# Mutating a nanobody against a DUF4878 domain-containing protein

An aspartate in a loop stood out at this site, because it was held by the nanobody's framework, away from the variable loops (CDRs) that usually dominate recognition. It belonged to the target, a DUF4878 domain-containing protein from Bacillales. All structures and binding outcomes described here were computed, not measured.

Target sequence: MKRLVTVLLGTIWLAGCGSSGPAVEELDRVPREVEEAIETEHSLQMIDNGTASYLVFRTYLSVKPEFETRGSTLIIDLKEAPPKSDQIKTHVYKVETDWKLDTIETRINGEPAPFAVITSI

Starting nanobody: QVQLQESGGGLVQAGGSLRLSCAASRSISSLSAMNWYRQPPGMQRELVATILNGGETDYADSVKGRFTISRDRARNTVYLQMNSLKPEDTGVYYCNAYSYYGGVTPNEQYWGQGTQVTVSS

Residues were numbered sequentially along each chain, without an antibody numbering scheme. The target's aspartate, Asp86, formed a salt bridge with binder Arg45 and lay against binder Tyr37 and Trp111. Binder Leu47, Thr50, Leu52 and Asp58 covered the target's Ala81–Pro83 stretch, while CDR3 reached target Tyr60, Leu61 and the loop around Glu41.

## T105R and N107A

The first candidate combined T105R and N107A in CDR3, and the modelled interaction became stronger. Binder Thr105 had only grazed target Glu41 and Ser43, whereas Arg105 hydrogen-bonded to Ser43 through its backbone. Binder Ala107 stayed against target Tyr60 but gave up the asparagine's hydrogen bond to the backbone of target Arg58. Binder Gly103 also gained a backbone bond to Ser43, suggesting that the benefit came from the loop's path more than its new charge. This candidate became the baseline.

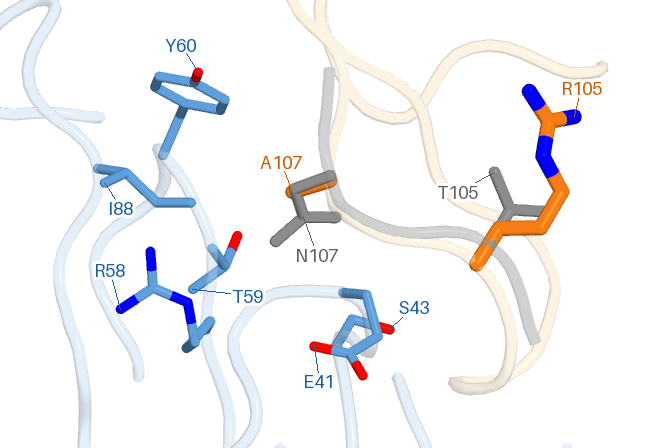
N107A and T105R are shown near target Glu41, Ser43, Arg58 and Tyr60, with old side chains gray, new ones orange and target residues blue. Only one of the repeated predictions is pictured each time, with dashes for its possible hydrogen bonds; the discussion ignores those that don't recur across predictions.

## Y98R and V104T

With Y98R and V104T, the candidate scored far below the baseline. In CDR3, Tyr98 had rested on target Tyr60, Leu61 and Pro83, and the Val104 backbone had hydrogen-bonded to target His42. No reliable complex emerged, so the new contacts were unknown. Charged arginine was plausibly a poor substitute for a ring on that largely nonpolar patch.

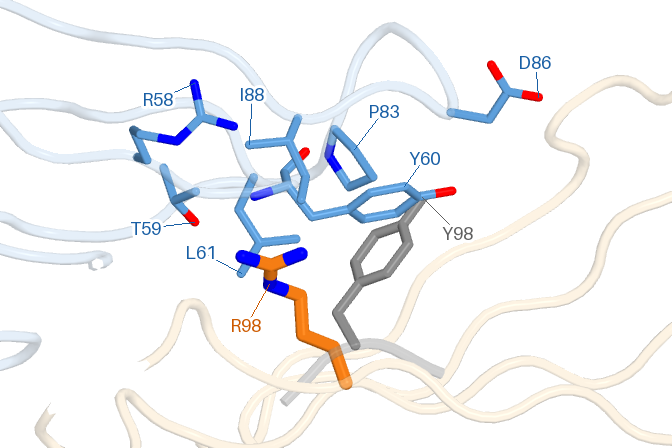
Y98R is shown with target Tyr60, Leu61, Pro83 and Asp86.

## A33M and Y98Q

A33M with Y98Q was strongly disfavored by the calculation. Ala33 in CDR1 had shared target Leu61 with binder Tyr98, and the mutant could not be placed with confidence. Methionine may have crowded this spot, while glutamine removed the aromatic surface.

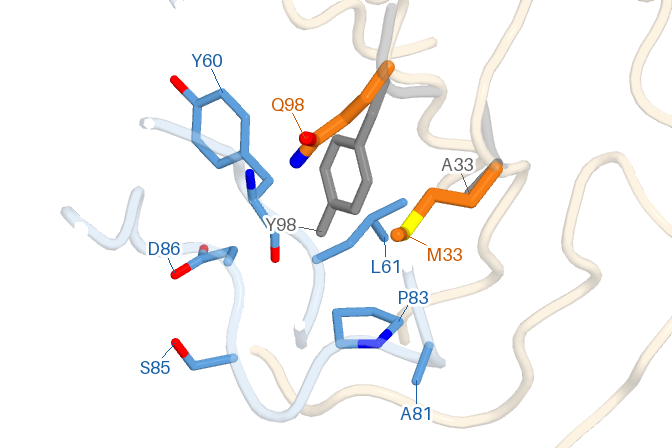
Y98Q and A33M are laid onto the earlier design's pose beside target Tyr60, Leu61, Ala81 and Pro83.

## N35H and G103N

Introducing N35H and G103N made the modelled interaction much weaker. Asn35 in CDR1 had only brushed target Pro83, but binder Gly103 had made backbone hydrogen bonds with target Ser43 and Leu44. The new arrangement was uncertain. Glycine permits backbone angles that most residues resist, and the loop may have relied on that freedom.

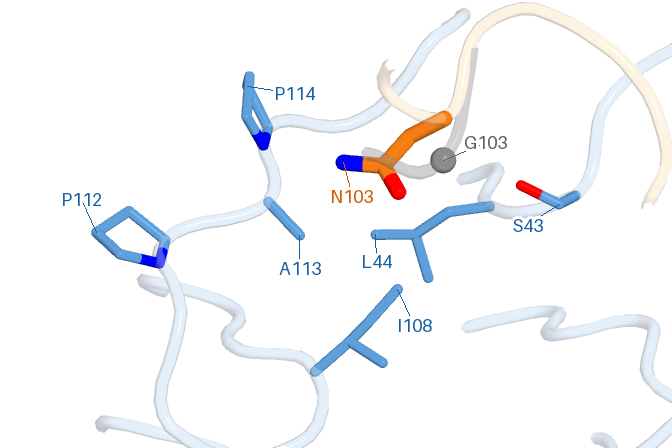
G103N is shown near target Ser43, Leu44 and Ile108.

## T50V and G103K

The candidate carrying T50V and G103K scored below the baseline. Thr50 in CDR2 had lain against target Pro82 and Pro83; valine kept roughly its size but lacked its hydroxyl. Lysine added a long side chain where binder Gly103 had approached the target backbone. That seemed the more disruptive mutation, although there was no dependable pose to confirm it.

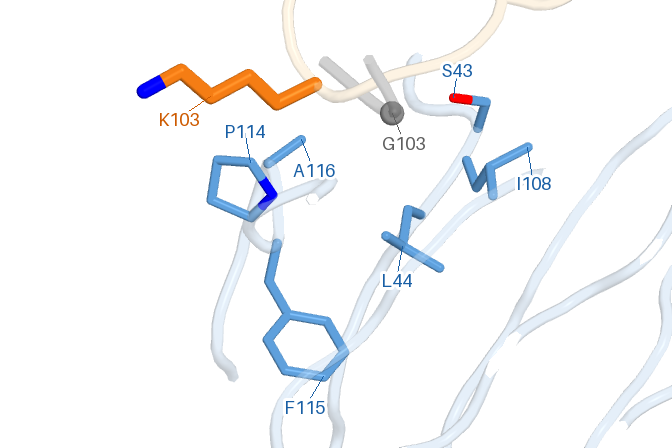
G103K is shown with target Ser43, Leu44, Pro114 and Ala116.

## Y100P and V104G

The CDR3 mutations Y100P and V104G were favored by the calculation. Binder Tyr100 had hydrogen-bonded to target Glu80 and touched target Ile108, whereas proline made no lasting contact. Binder Gly104 retained the backbone bond to target His42. Binder Tyr101 now met Ile108, although binder Gly103 lost bonds to target Ser43 and Leu44. A rigid proline and a flexible glycine may together have reshaped the loop to present the neighboring tyrosine. Both were carried into the new baseline.

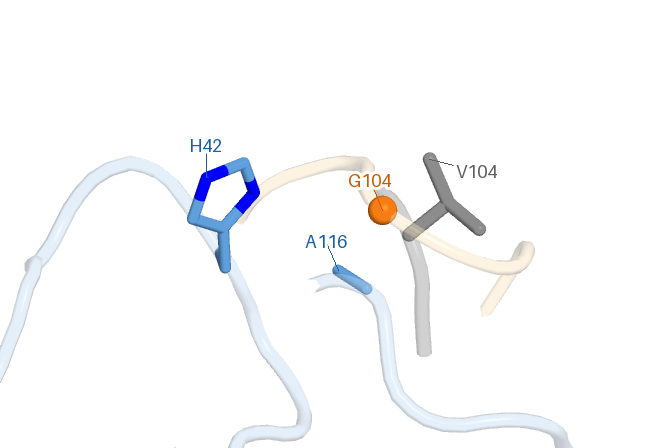
V104G is shown with target His42 and Ala116.

## Y98H and A107W

Y98H and A107W sharply weakened the modelled interaction. Binder Ala107 had hydrogen-bonded through its backbone to target Ser43 and, like binder Tyr98, leaned on target Tyr60. The candidate had no trustworthy pose. Shrinking one neighbor of Tyr60 while greatly enlarging another may have spoiled the fit.

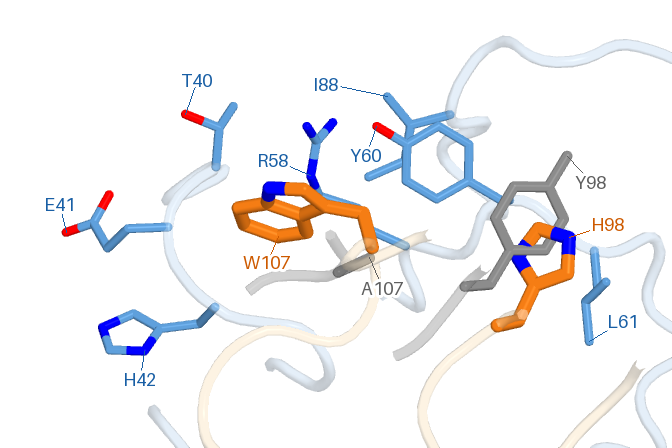
A107W and Y98H are shown among target Glu41, His42, Arg58, Tyr60 and Leu61.

## D58L and Y101I

Pairing D58L with Y101I put the candidate far below the baseline. In CDR2, Leu58 touched target Pro82 as the aspartate had. Binder Tyr101, however, had contacted target Ser43, Leu44, Ile108 and Ala113 and hydrogen-bonded to the backbone of target Pro114, while isoleucine held no steady contact. Losing the tyrosine's reach and hydroxyl was the likelier cause, and a new contact between binder Ala33 and target Leu61 did not compensate.

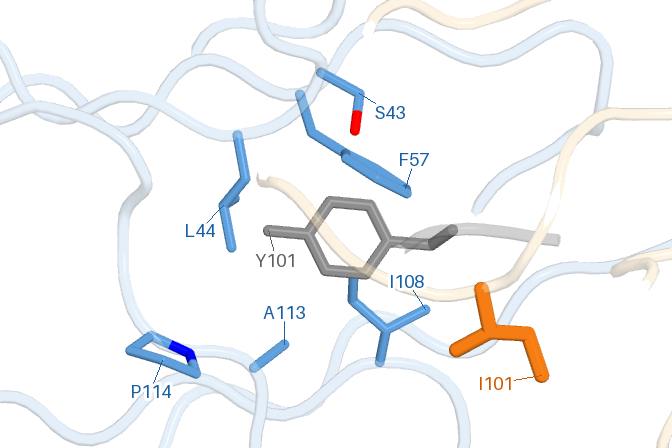
Y101I is shown with target Ser43, Leu44, Ile108, Ala113 and Pro114.

## Y98H and P106Y

Y98H together with P106Y was disfavored by the calculation. Binder His98 still met target Tyr60 and Leu61 but no longer reached Pro83. In CDR3, Tyr106 kept the proline's contact with target Glu41 and added Ser43. Elsewhere, binder Arg105 lost its bond to the Ser43 backbone, and binder Glu56 and Ala107 left target Pro82 and Tyr60, respectively. Because histidine allowed a defined pose here, A107W had probably contributed to the larger setback with Y98H earlier.

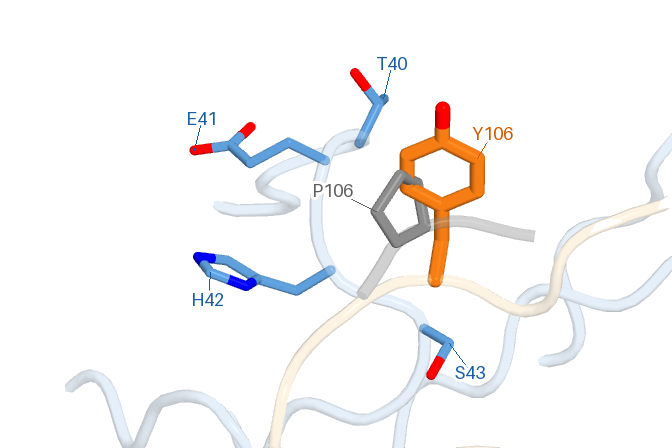
P106Y is shown beside target Thr40, Glu41, His42 and Ser43.

## Y98R and R105P

After Y98R and R105P, the modelled interaction was far weaker, and no convincing pose was found. Besides removing the ring of binder Tyr98, this pair altered the backbone through which binder Arg105 had bonded to target Ser43. Proline lacks an amide hydrogen and restricts the chain, so either mutation could have been responsible.

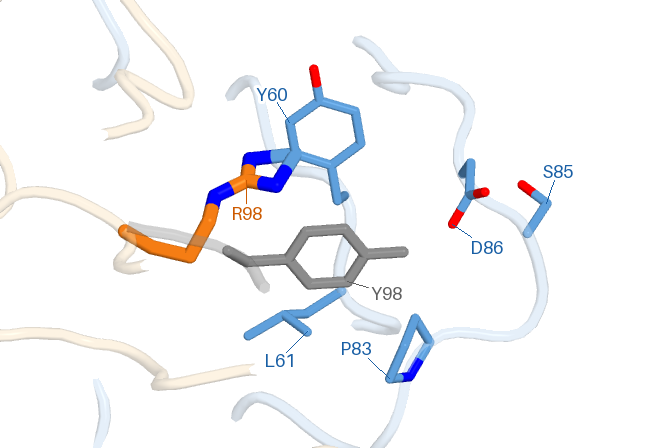
Y98R is shown near target Tyr60, Leu61, Pro83 and Ser85.

## L52V and A107I

The L52V and A107I candidate scored below the baseline. In CDR2, Val52 kept the leucine's contacts with target Ala81 and Pro82 and added Leu61. Binder Ile107 traded the alanine's backbone bond to target Ser43 for one to Glu41, and touched target His42, Ser43, Arg58 and Ile88 as well as Tyr60. CDR1 also gained contacts. Yet binder Leu47 and Tyr98 lost target Pro83, and binder Tyr37 no longer lay against target Asp86. The local gains may have tilted the nanobody away from more valuable contacts.

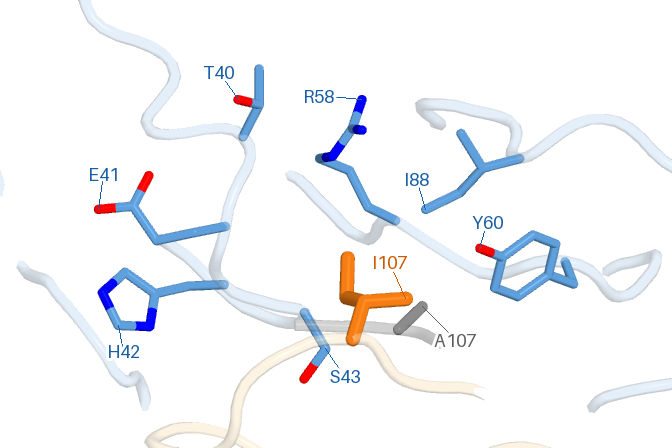
A107I is shown among target Glu41, His42, Ser43, Arg58, Tyr60 and Ile88.

## T50G and Y98F

T50G and Y98F were heavily disfavored by the calculation, which left the complex poorly defined. Phenylalanine preserved the ring of binder Tyr98, but glycine removed the side chain with which binder Thr50 had covered target Pro82 and Pro83. The result therefore could not show whether the tyrosine's hydroxyl mattered.

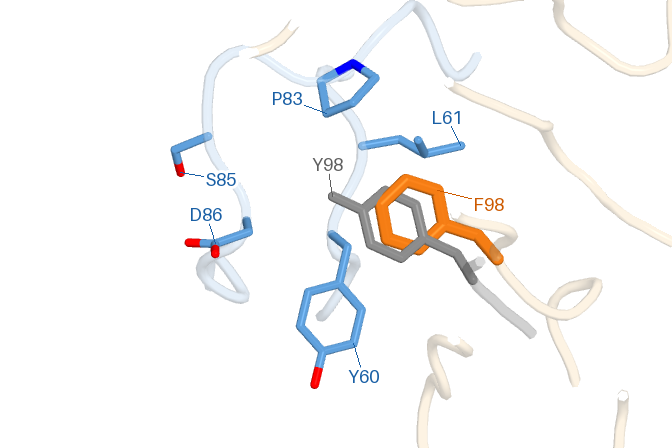
Y98F is shown with target Tyr60, Leu61 and Pro83.

## Y98R and G103L

Combining Y98R with G103L left the candidate far below the baseline, without a credible pose. Binder Gly103 had by now only skimmed target Ala116, so any cost of leucine may have involved loop shape or crowding. Arginine again replaced the ring that had spanned target Tyr60, Leu61 and Pro83.

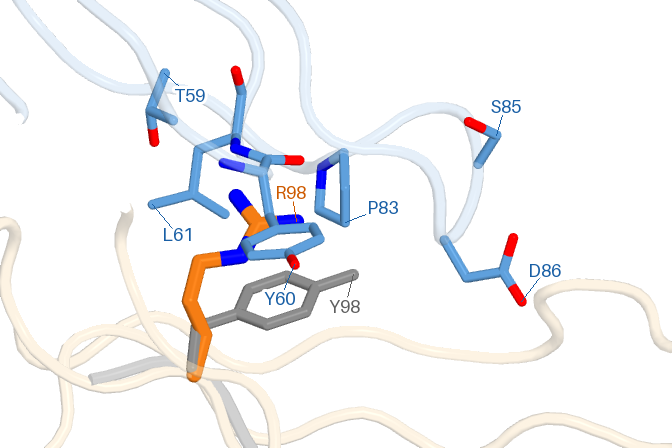
Y98R is laid onto the earlier design's pose near target Tyr60, Leu61, Pro83 and Asp86.

## S32L and P106V

With S32L and P106V, the modelled interaction became much stronger. Position 32 in CDR1 remained at the fringe of the interface, near target Leu61. Binder Pro106 had simply rested on target Glu41, whereas valine also formed a backbone-to-backbone hydrogen bond with it and reached target His42 and Ile88. Binder Tyr101 gained hydrogen bonds to target Thr59 and Glu80, although binder Arg105 lost its bonds to target Ser43 and binder Ala107 left target Tyr60. Valine's free amide and compact nonpolar side chain offered a plausible explanation, but neither mutation was tested alone. Both entered the baseline.

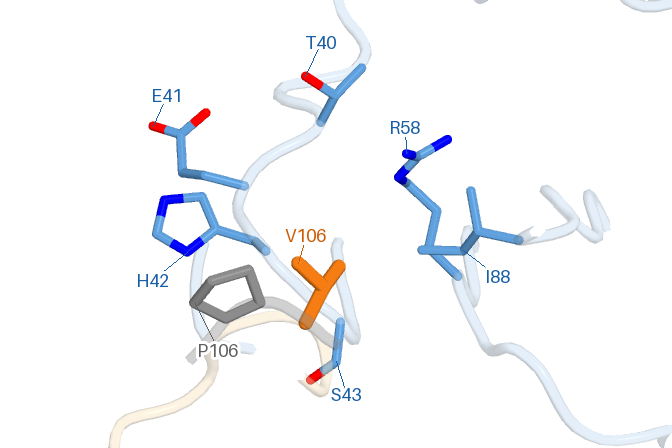
P106V is shown with target Glu41, His42, Ser43 and Ile88.

## R105T and V106H

The pair R105T and V106H scored far below the baseline. Binder Thr105, like the arginine, only brushed the target's Glu41–Ser43 loop. Binder His106 kept the backbone bond to Glu41 but lay against Ser43 in place of His42, and binder Tyr37 lost a hydrogen bond to the backbone of target Asp86. These modest shifts did not fully explain so large a drop.

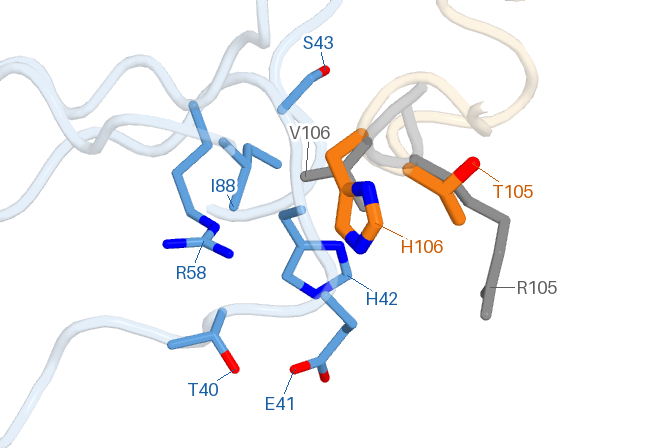
V106H and R105T are shown beside target Glu41, His42, Ser43 and Ile88.

## G104H and V106H

G104H with V106H greatly weakened the modelled interaction. Binder His104 kept only part of the glycine's hydrogen bonding to target Ser43 and touched target Ala116, while binder Tyr101 no longer lay against target Thr59. Binder His106 again lacked valine's contact with target His42. The repeated result suggested that a larger, polar ring suited this spot poorly.

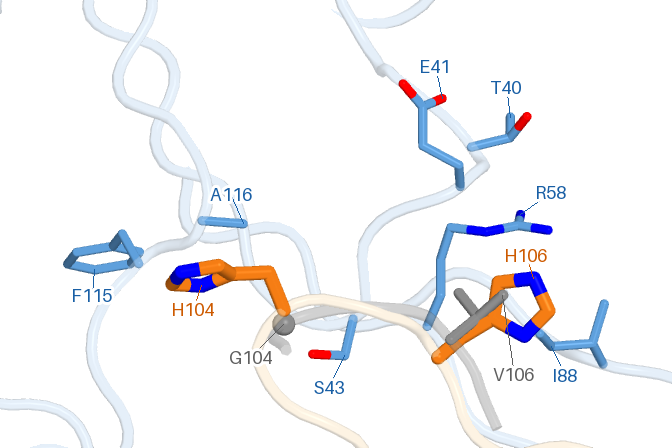
V106H and G104H are shown with target Glu41, Ser43, Ile88 and Ala116.

## The resulting design and what the target wanted

The best design was the S32L and P106V candidate, which also carried Y100P, V104G, T105R and N107A. It scored far above the starting nanobody, and its interface was predicted with moderate confidence.

Final sequence: QVQLQESGGGLVQAGGSLRLSCAASRSISSLLAMNWYRQPPGMQRELVATILNGGETDYADSVKGRFTISRDRARNTVYLQMNSLKPEDTGVYYCNAYSPYGGGRVAEQYWGQGTQVTVSS

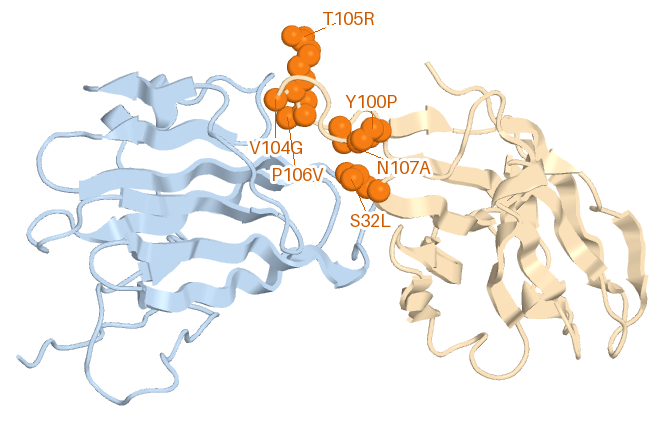
The whole final complex is shown with the target pale blue, the binder pale orange and the side chains that differ from the start as orange spheres.

Because mutations came in pairs, preferences at single positions remained inferences. The favored models held target Asp86 with the positive charge of binder Arg45 and the rings of Tyr37 and Trp111, while binder Gln109 bonded to its backbone; none of these was mutated. Binder Leu47, Thr50 and Leu52 supplied nonpolar surface for target Pro82 and Pro83. Binder Tyr98 linked that stretch to target Tyr60 and Leu61, and every candidate that replaced it was disfavored.

Along the rest of CDR3, the predictions favored proline at 100, a tyrosine at 101 for both packing and hydrogen bonding, and glycines at 103 and 104 beside the target's Ser43 loop. They also favored a compact nonpolar residue at 106, with its backbone free to pair with target Glu41, and a small alanine at 107. They argued against filling the glycine positions, placing histidine at 106, enlarging 107, or gaining local contacts at the expense of those with target Pro83 and Asp86.